# Shaping a minibinder for a Bacteroidales oxidase-domain protein

The target is a pyridoxamine 5'-phosphate oxidase N-terminal domain-containing protein from Bacteroidales. Its site combines nonpolar and aromatic side chains, a cluster of basic residues and the N-terminal segment.

Target sequence: MIRKTLFILISGLLLTACNTPEKEKQETTDNAPETKIATTDAITGASSEPAIILNISKEEGLTKVSDFLKDCHPYYLATVENNIPAVRPIGIALNFDGKLWFHIGEQKASFRQIKNNPHIEIASLNSKGQCMRIFGKAVIMENDSVDKIVFEKYPNLKEMYNTEHKQKLGHFYISEGVVNLPTDSGTVIIKF

Starting binder, 64 residues: MSLEIMIFLAIDFLGDNEDGEYSEENLEIAIKMLRKVAKDNGEDYFFFIFYDDDDTIIFKKKKK

Computed backbone of the complex, before any changes:
């Protein structure tokens, strides 16, 4: 198979896009000093690092994660199909109605992969080079309010996702979320 | 709307397809959207496509 690499050049900005299937497995290792916050919860096995759990409400946890994502573009979504990992960038997140939502086109392989195996990771790097990792189960769900909010926030998406083009934007939220959140003092764990 | 974010959303629209290949129709759709964003921001950008395979890189220069 001949590989084709798409380059889009905009005023000296060079971007690379590949159209081959992803088979790269994500590896992330953080070795950060910590400031401990007291907790009674056992650490879940979603991370390879010892962790400090923040004892905060679900709503506060979602806010911290959502605030971090505001300084991240893109986010990398890892999925599993037949015990093989796949990863690709995604770009929209929404904290709405007590859930953290993400959005992928229904045409994408990841949409099918999530339907068949909901176990995912999302990794995102902020402008400081700090990496947040979100583990959980993706729940695909049609939601008119989420759809409306996303298209109101990003109206130019309608130029791509519409019935004339037969392209529909799918939505999912994270259930059983465990987050390795980097801070200036080290990495902490948030659950939601 | 930030042009940087919309460039990424265009790349996201184009990638990770079931068959693993770019749709030229979807590429035209994405480029048209990016030109609209650039125009709305008061910017006049050229968008063009490079293909990197065993053959010559092909420029598709848009007007201006």
């Amino acid at each position: 198979m001949i590989r084709k690499t798409l380059f889009i050049l905009i005023s000296g900005l060079l971007l690379t896009a590949c159209n081959t299937p992803e088979k790269e497995k994500q590896e992330t290792t953080d070795n950060a000093p910590e400031t401990k916050i007291a907790t009674t919860d056992a650490i879940t096995g979603a991370s390879s690092e010892p962790a400090i759990i923040l004892n905060i409400s679900k709503e506060e946890g979602l806010t911290k994660v959502s605030d971090f994502l505001k300084d991240c573009h893109p986010y990398y979504l890892a999925t599993v199909e037949n015990n093989i990992p796949a990863v690709r960038p995604i770009g929209i997140a929404l904290n709405f109605d007590g859930k953290l939502w993400f959005h992928i086109g229904e045409q994408k392989a990841s949409f099918r992969q999530i339907k068949n195996n909901p176990h995912i990771e999302i990794a995102s790097l902020n402008s400081k080079g700090q990496c947040m990792r979100i583990f959980g189960k993706a729940v695909i769900m049609e939601n008119d309010s989420v759809d409306k909010i996303v298209f109101e926030k990003y109206p130019n998406l309608k130029e791509m996702y519409n019935t004339e083009h037969k392209q529909k934007l799918g939505h999912f939220y994270i259930s059983e979320g465990v987050v390795n959140l980097p801070t200036d003092s080290g990495t902490v764990i948030i659950k939601f | 709307m930030s042009l940087e974010i919309m460039i990424f959303l265009a790349i996201d629209f184009l990638g990770d397809n079931e068959d693993g290949e770019y749709s030229e129709e979807n590429l035209e759709i994405a480029i048209k959207m990016l030109r609209k964003v650039a125009k709305d921001n008061g910017e006049d950008y050229f968008f063009f496509i490079f293909y990197d395979d065993d053959d010559t890189i092909i420029f598709k220069k848009k007007k201006k």

All structures and binding effects here are computed, not measured. Each step makes one or more replacements in the template, the best design so far. Residues belong to the binder unless marked as the target's.

## The first helix and its surroundings

Step 1 tests F8Y, which is predicted to be affinity-neutral. In the first helix, F8 lies against target P74, P89, I90 and G91. With its added hydroxyl, tyrosine settles against target H73 and P74 in a shifted pose, while D12 picks up target I90. The exchange appears even, and F8 stays.

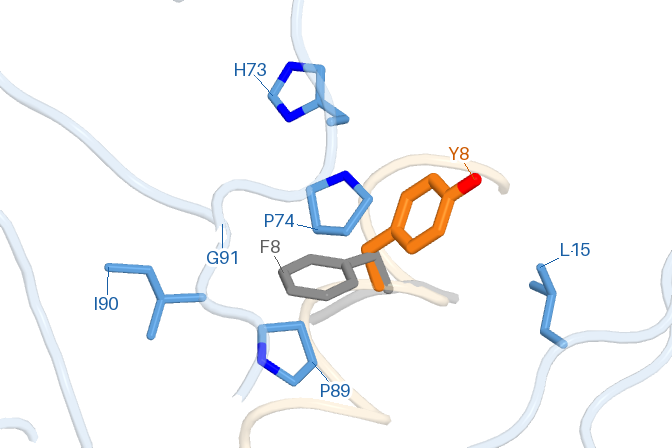
F8Y, with the old side chain gray, the new one orange, and target residues including H73, P74, P89 and I90 blue. These views use one predicted model apiece and draw its polar contacts as dashes; the discussion ignores those that don't recur across predictions.

In step 2, the I5H/I7F/G20S variant is predicted to bind worse than the template. H5 meets target Y154 more fully than isoleucine does, F7 keeps the contact with target I10, and loop position 20 has no steady partner either way. However, the pose shifts, and D16 loses its packing against target K108 and hydrogen bonding to target S110. That loss may explain the result, though no single replacement can be blamed. None is kept.

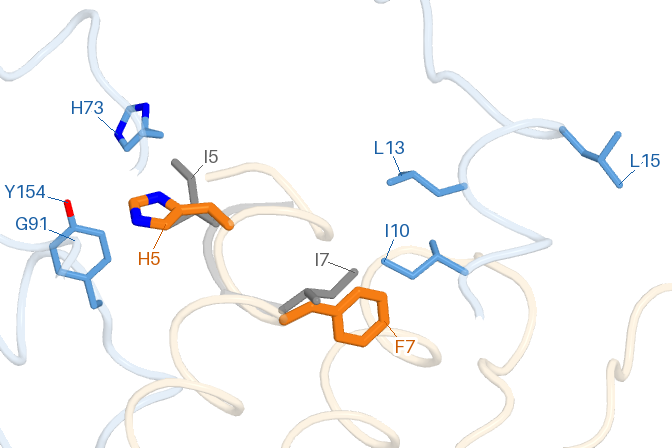
I5H and I7F, with target I10, H73 and Y154.

Step 3 evaluates I5R/L9A/F13L, which is expected to bind far more weakly than the template. These first-helix replacements leave no reliable pose and are dropped. In the template, L9 nestles among target G91, I92, Y154 and L157, and F13 rests against target M160, Y161 and Q167. Shrinking both plausibly removes important nonpolar packing, although the new charge at position 5 may also contribute.

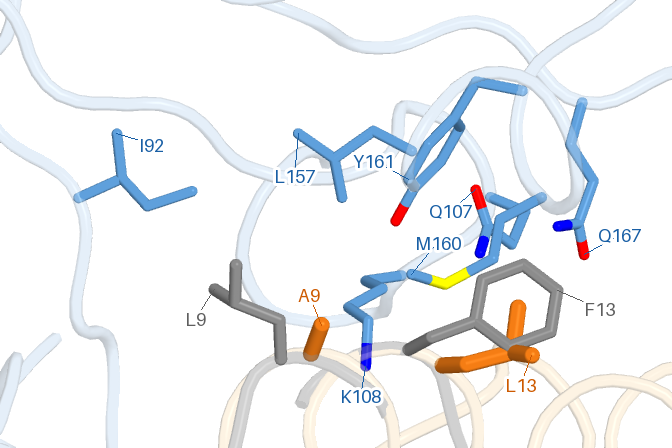
L9A and F13L, with target I92, L157, M160 and Y161.

In step 4, E18W/I49S/Y51L yields a binder predicted to grip less firmly than the template. Loop residue E18 forms a salt bridge with target R112, whereas tryptophan only grazes target A109. As the pose moves, L9, G15 and D16 also lose contacts. First-strand positions 49 and 51 have no steady target partner here, but smaller side chains could disturb the fold. These effects cannot be separated, and the set is discarded.

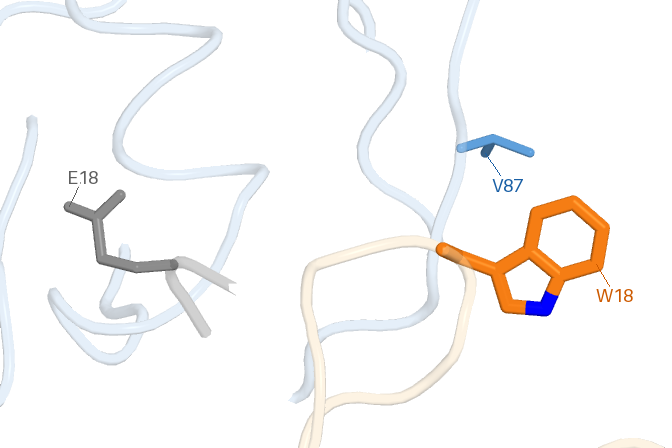
E18W and target V87, with the old binder laid onto the new pose.

For step 5's binder, carrying F46Y, computed association is on par with the template. Neither ring makes lasting target contact from this first-strand position, so the hydroxyl seems to have little to offer. L27 gains a contact with target L6, but the template stands.

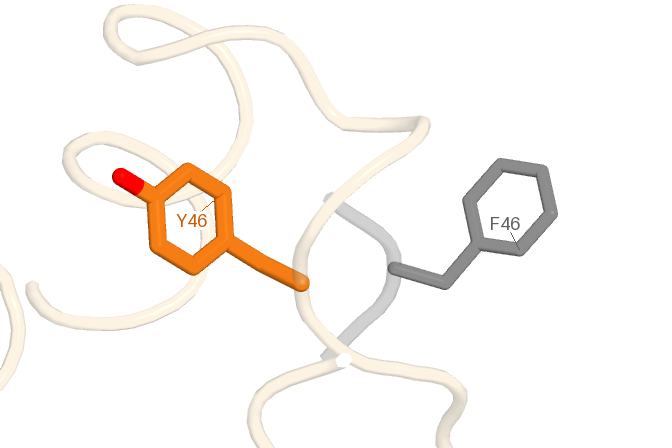
F46Y, with the old binder superimposed on the new pose.

## The binder's N-terminus

Step 6 tests M1E, which is predicted to be affinity-enhancing. The terminal methionine packs only against target Y154. Glutamate retains that contact, reaches target P155 and N156, and hydrogen-bonds to both the backbone and side chain of that asparagine. In the shifted pose, K36 also bonds to target N156, and F8 meets target H73. A carboxylate is a good hydrogen-bond acceptor, which probably suits this polar start of a target helix. M1E enters the template.

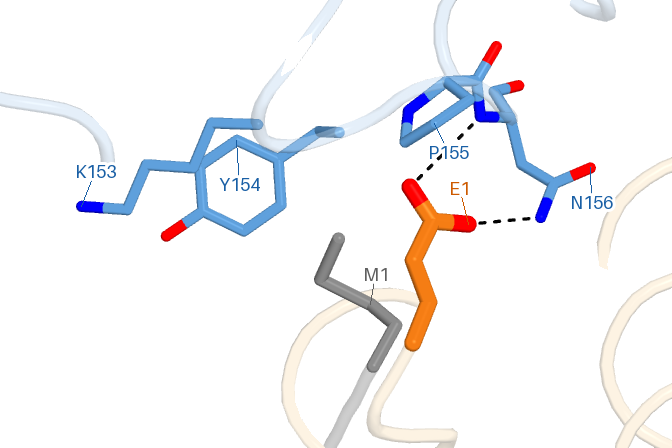
M1E, with target K153, Y154, P155 and N156.

In step 7, the L3R variant is modelled as binding worse than this template. Neither side chain engages the target steadily from the first helix. The pose shifts: M6 and F8 gain contacts, while L9, D55 and F59 lose target G91, K4 and I8, respectively. These mixed changes give no clear explanation. L3 stays.

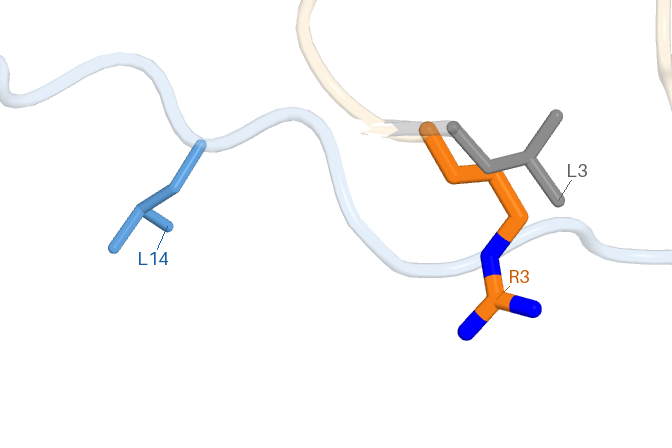
L3R, with target L14.

## The acidic stretch, the helices and the second strand

Step 8 evaluates E18D, which is expected to bind as strongly as the template. Aspartate preserves the salt bridge to target R112, the packing against target A109 and R112, and the backbone hydrogen bond with target Q107, although D16 stops packing against target R88. Either length of acid seems to serve, and E18 remains.

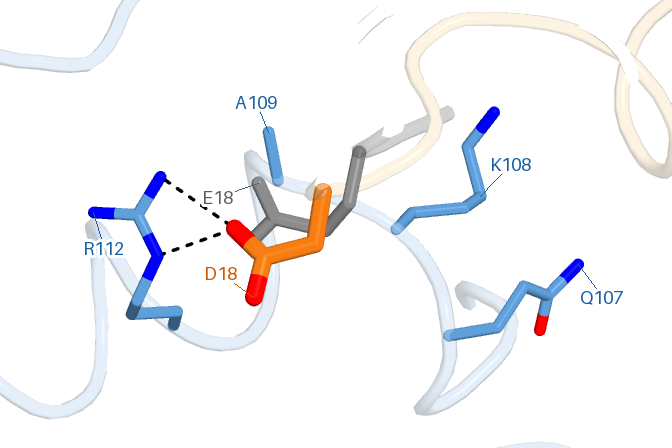
E18D, with target Q107, K108, A109 and R112.

In step 9, D12K yields a binder predicted to grip far less firmly than the template. From the first helix, D12 holds target K108 through a salt bridge and a backbone hydrogen bond. With lysine, no dependable pose emerges. Reversing the charge likely turns attraction into repulsion, and D12 is retained.

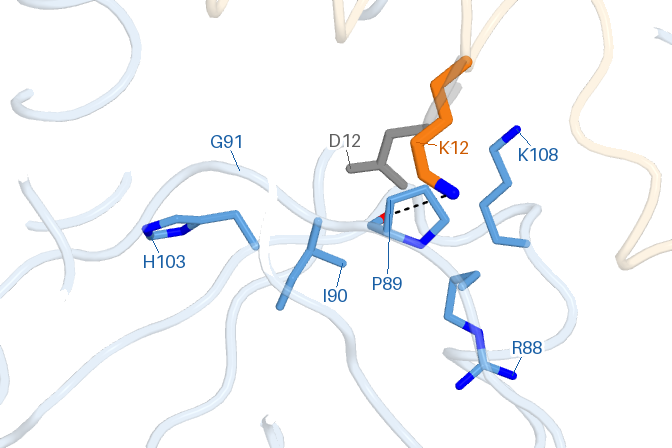
D12K, with target R88, I90, H103 and K108.

With I57P in step 10, modelled association matches the template's. This second-strand position loses its contact with target L6, and D55 leaves target K4. In the shifted pose, however, E24 meets target K4, L27 meets target L6, and the backbone of F50 bonds to that of target T5. Proline usually disrupts strands, so its tolerance suggests an adaptable part of the interface. It is not carried forward.

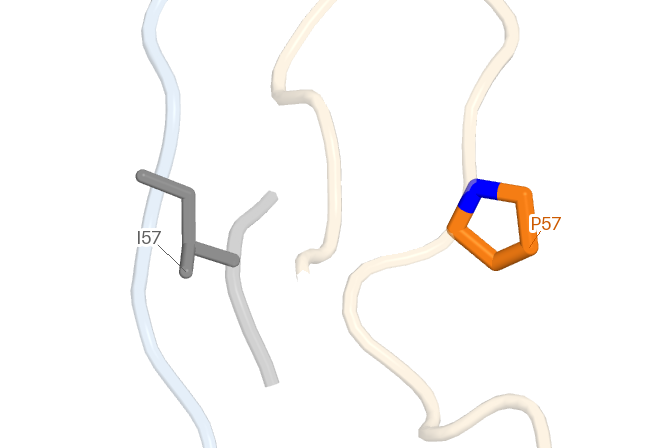
I57P, with the old binder overlaid on the new pose.

Step 11 tests F13Q, which is predicted to be strongly affinity-reducing. The variant cannot be placed reliably and is dropped. Glutamine could in principle keep the backbone hydrogen bond to target Q107, so the likelier loss is the broad nonpolar ring against target M160 and Y161.

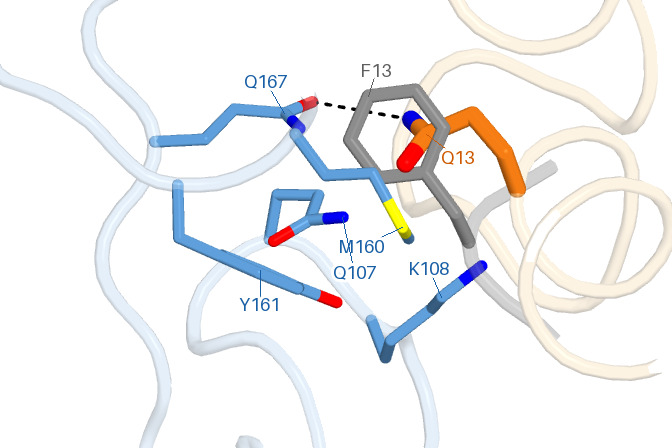
F13Q, with target Q107, M160, Y161 and Q167.

In step 12, the D16Q/A30Y/V37H variant is computed to bind far worse than the template. No convincing pose is found. Loop residue D16 normally forms a salt bridge with target R88 and hydrogen bonds with target A109 and S110, and glutamine removes its charge. In the second helix, A30 skims target M160 and V37 touches target N156, so larger rings might crowd the surface. Any of these could be responsible, and none is kept.

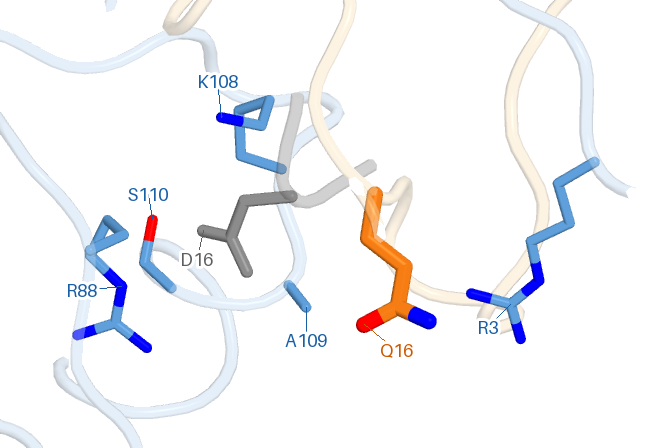
D16Q, with target R88, K108, A109 and S110.

Step 13 evaluates F8Y/Y22R/F59H, which is expected to bind about as strongly as the template. F8 contacts target H73 in this template, and tyrosine adds target P74. Loop position 22 has no steady contact before or after, while H59 gives up the second strand's packing against target I8 and L9. Gains and losses may cancel as the pose shifts, and the template is unchanged.

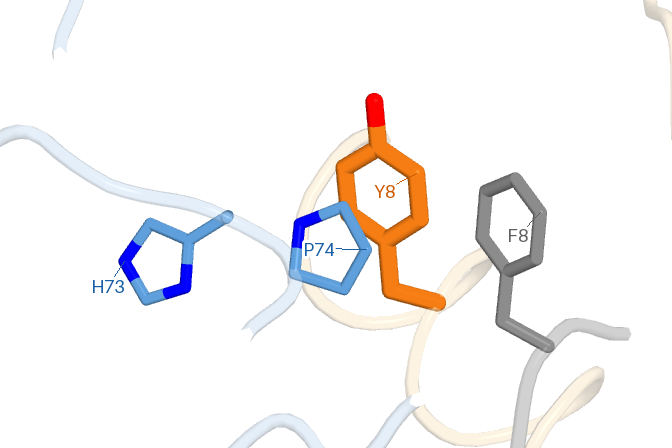
F8Y, with target H73 and P74.

In step 14, F59M yields a binder predicted to grip just as firmly as the template. Methionine does not maintain the ring's contacts with target I8 and L9, and N26 and D55 lose contacts too. As in step 13, packing by position 59 looks dispensable, though F59 stays.

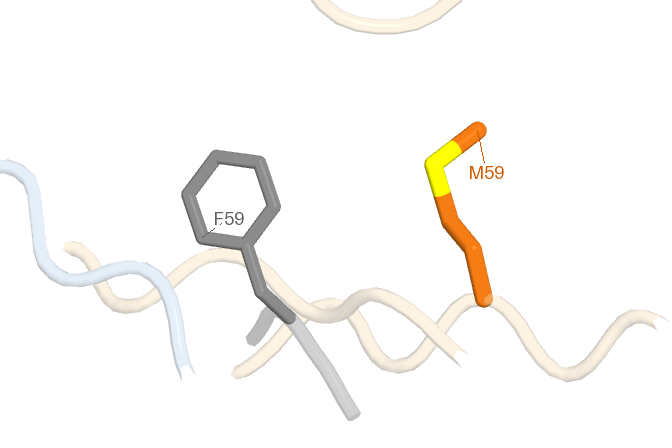
F59M, with the old binder laid onto the new pose.

For step 15's binder, carrying D55K, computed association is level with the template's. Second-strand residue D55 lies against target K4 without a salt bridge, and lysine merely brushes target T5 and L6. The contrast with D12K suggests that charge reversal matters most where it breaks an ion pair. D55 remains.

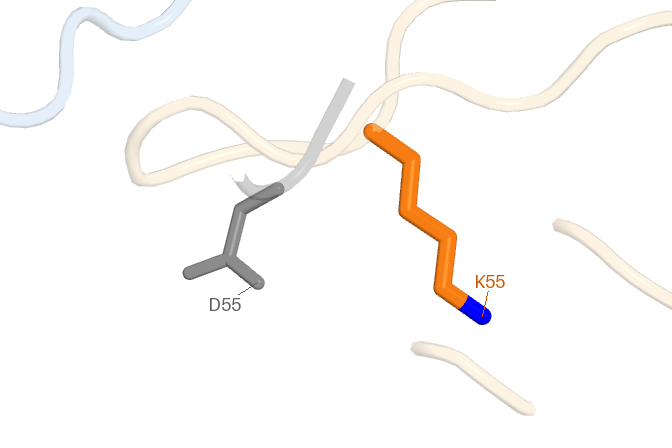
D55K, with the old binder superimposed on the new pose.

Step 16 tests F13K, which is predicted to be strongly affinity-reducing. No reliable pose results, and F13 stays. Despite its long hydrocarbon stem, lysine is flexible and charged, and apparently no substitute for a ring beside target M160 and Y161.

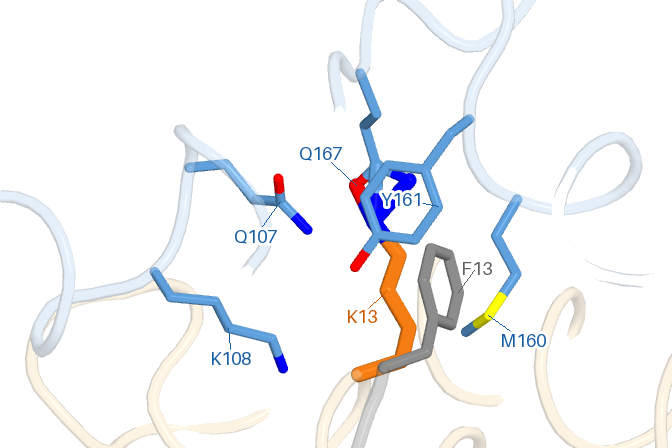
F13K, with target K108, M160, Y161 and Q167.

In step 17, the I5E/T56V/I57T variant is predicted to bind better than the template. The contacts do not readily explain why. Position 5 loosens its touch on target Y154, and positions 56 and 57 let go of target T5 and L6. The shifted pose brings D53 against target R3, while I11, D55 and F59 lose contacts. Extra negative charge might suit this basic site, but no replacement is tested alone. All three enter the template.

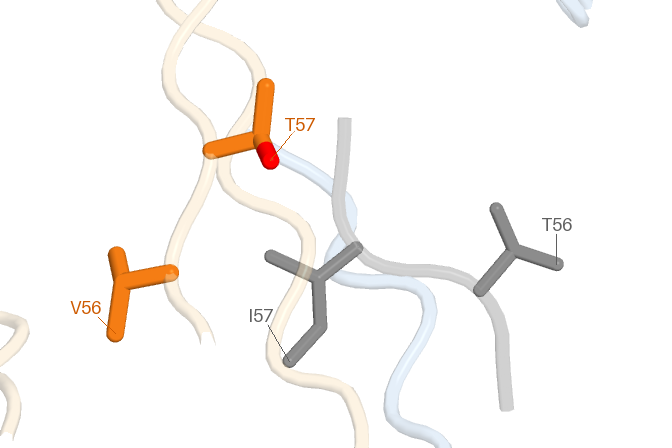
T56V and I57T, with the old binder overlaid on the new pose.

Step 18 evaluates G15T/K60I/K62E, which is expected to bind more weakly than the new template. T15 keeps the loop's backbone hydrogen bond to target K108. In the second strand, where neither lysine has a steady partner, I60 forms backbone bonds with target L9 and S11, and E62 grazes target G12. The shifted pose adds nonpolar contacts but separates D53 from target R3. The contacts leave the decline unexplained, though threonine might strain a loop shape that glycine allows. The set is dropped.

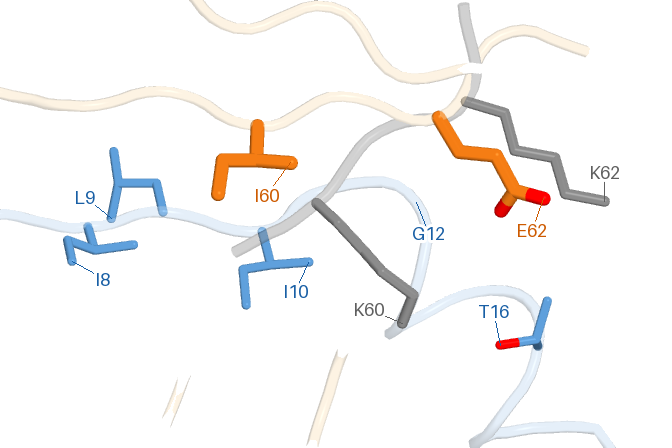
K60I and K62E, with target I8, L9, I10 and G12.

## The whole interface

The best design carries M1E/I5E/T56V/I57T. It is predicted to bind far better than the start, with a confidently modelled interface.

Final sequence: ESLEEMIFLAIDFLGDNEDGEYSEENLEIAIKMLRKVAKDNGEDYFFFIFYDDDDVTIFKKKKK

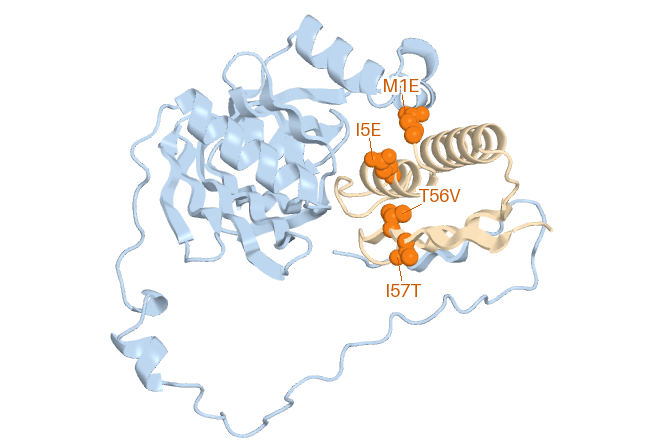
The final complex, with the target pale blue, the binder pale orange and side chains that differ from the start as orange spheres.

The predictions favor a first helix with a nonpolar face: phenylalanine at 13 against target M160 and Y161, probably leucine at 9 against target I92 and L157, and phenylalanine or tyrosine at 8 beside target H73 and P74. They also favor acids facing the basic cluster, with D12 at target K108, D16 at target R88 and S110, and either acid at 18 for target R112. The evidence is firmest for D12 and F13, each replaced alone. Glutamate at position 1 adds hydrogen bonds to target N156.

The second helix supports this core around target N156 and M160, and the first strand lies along the target's N-terminal segment. Contacts with that segment vary between poses, and positions 46, 55, 57 and 59 tolerate the replacements tried. The predictions argue against lysine at 12, polar or charged side chains at 13 and arginine at 3, and they suggest caution in shrinking L9 or removing the charge at 16 or 18.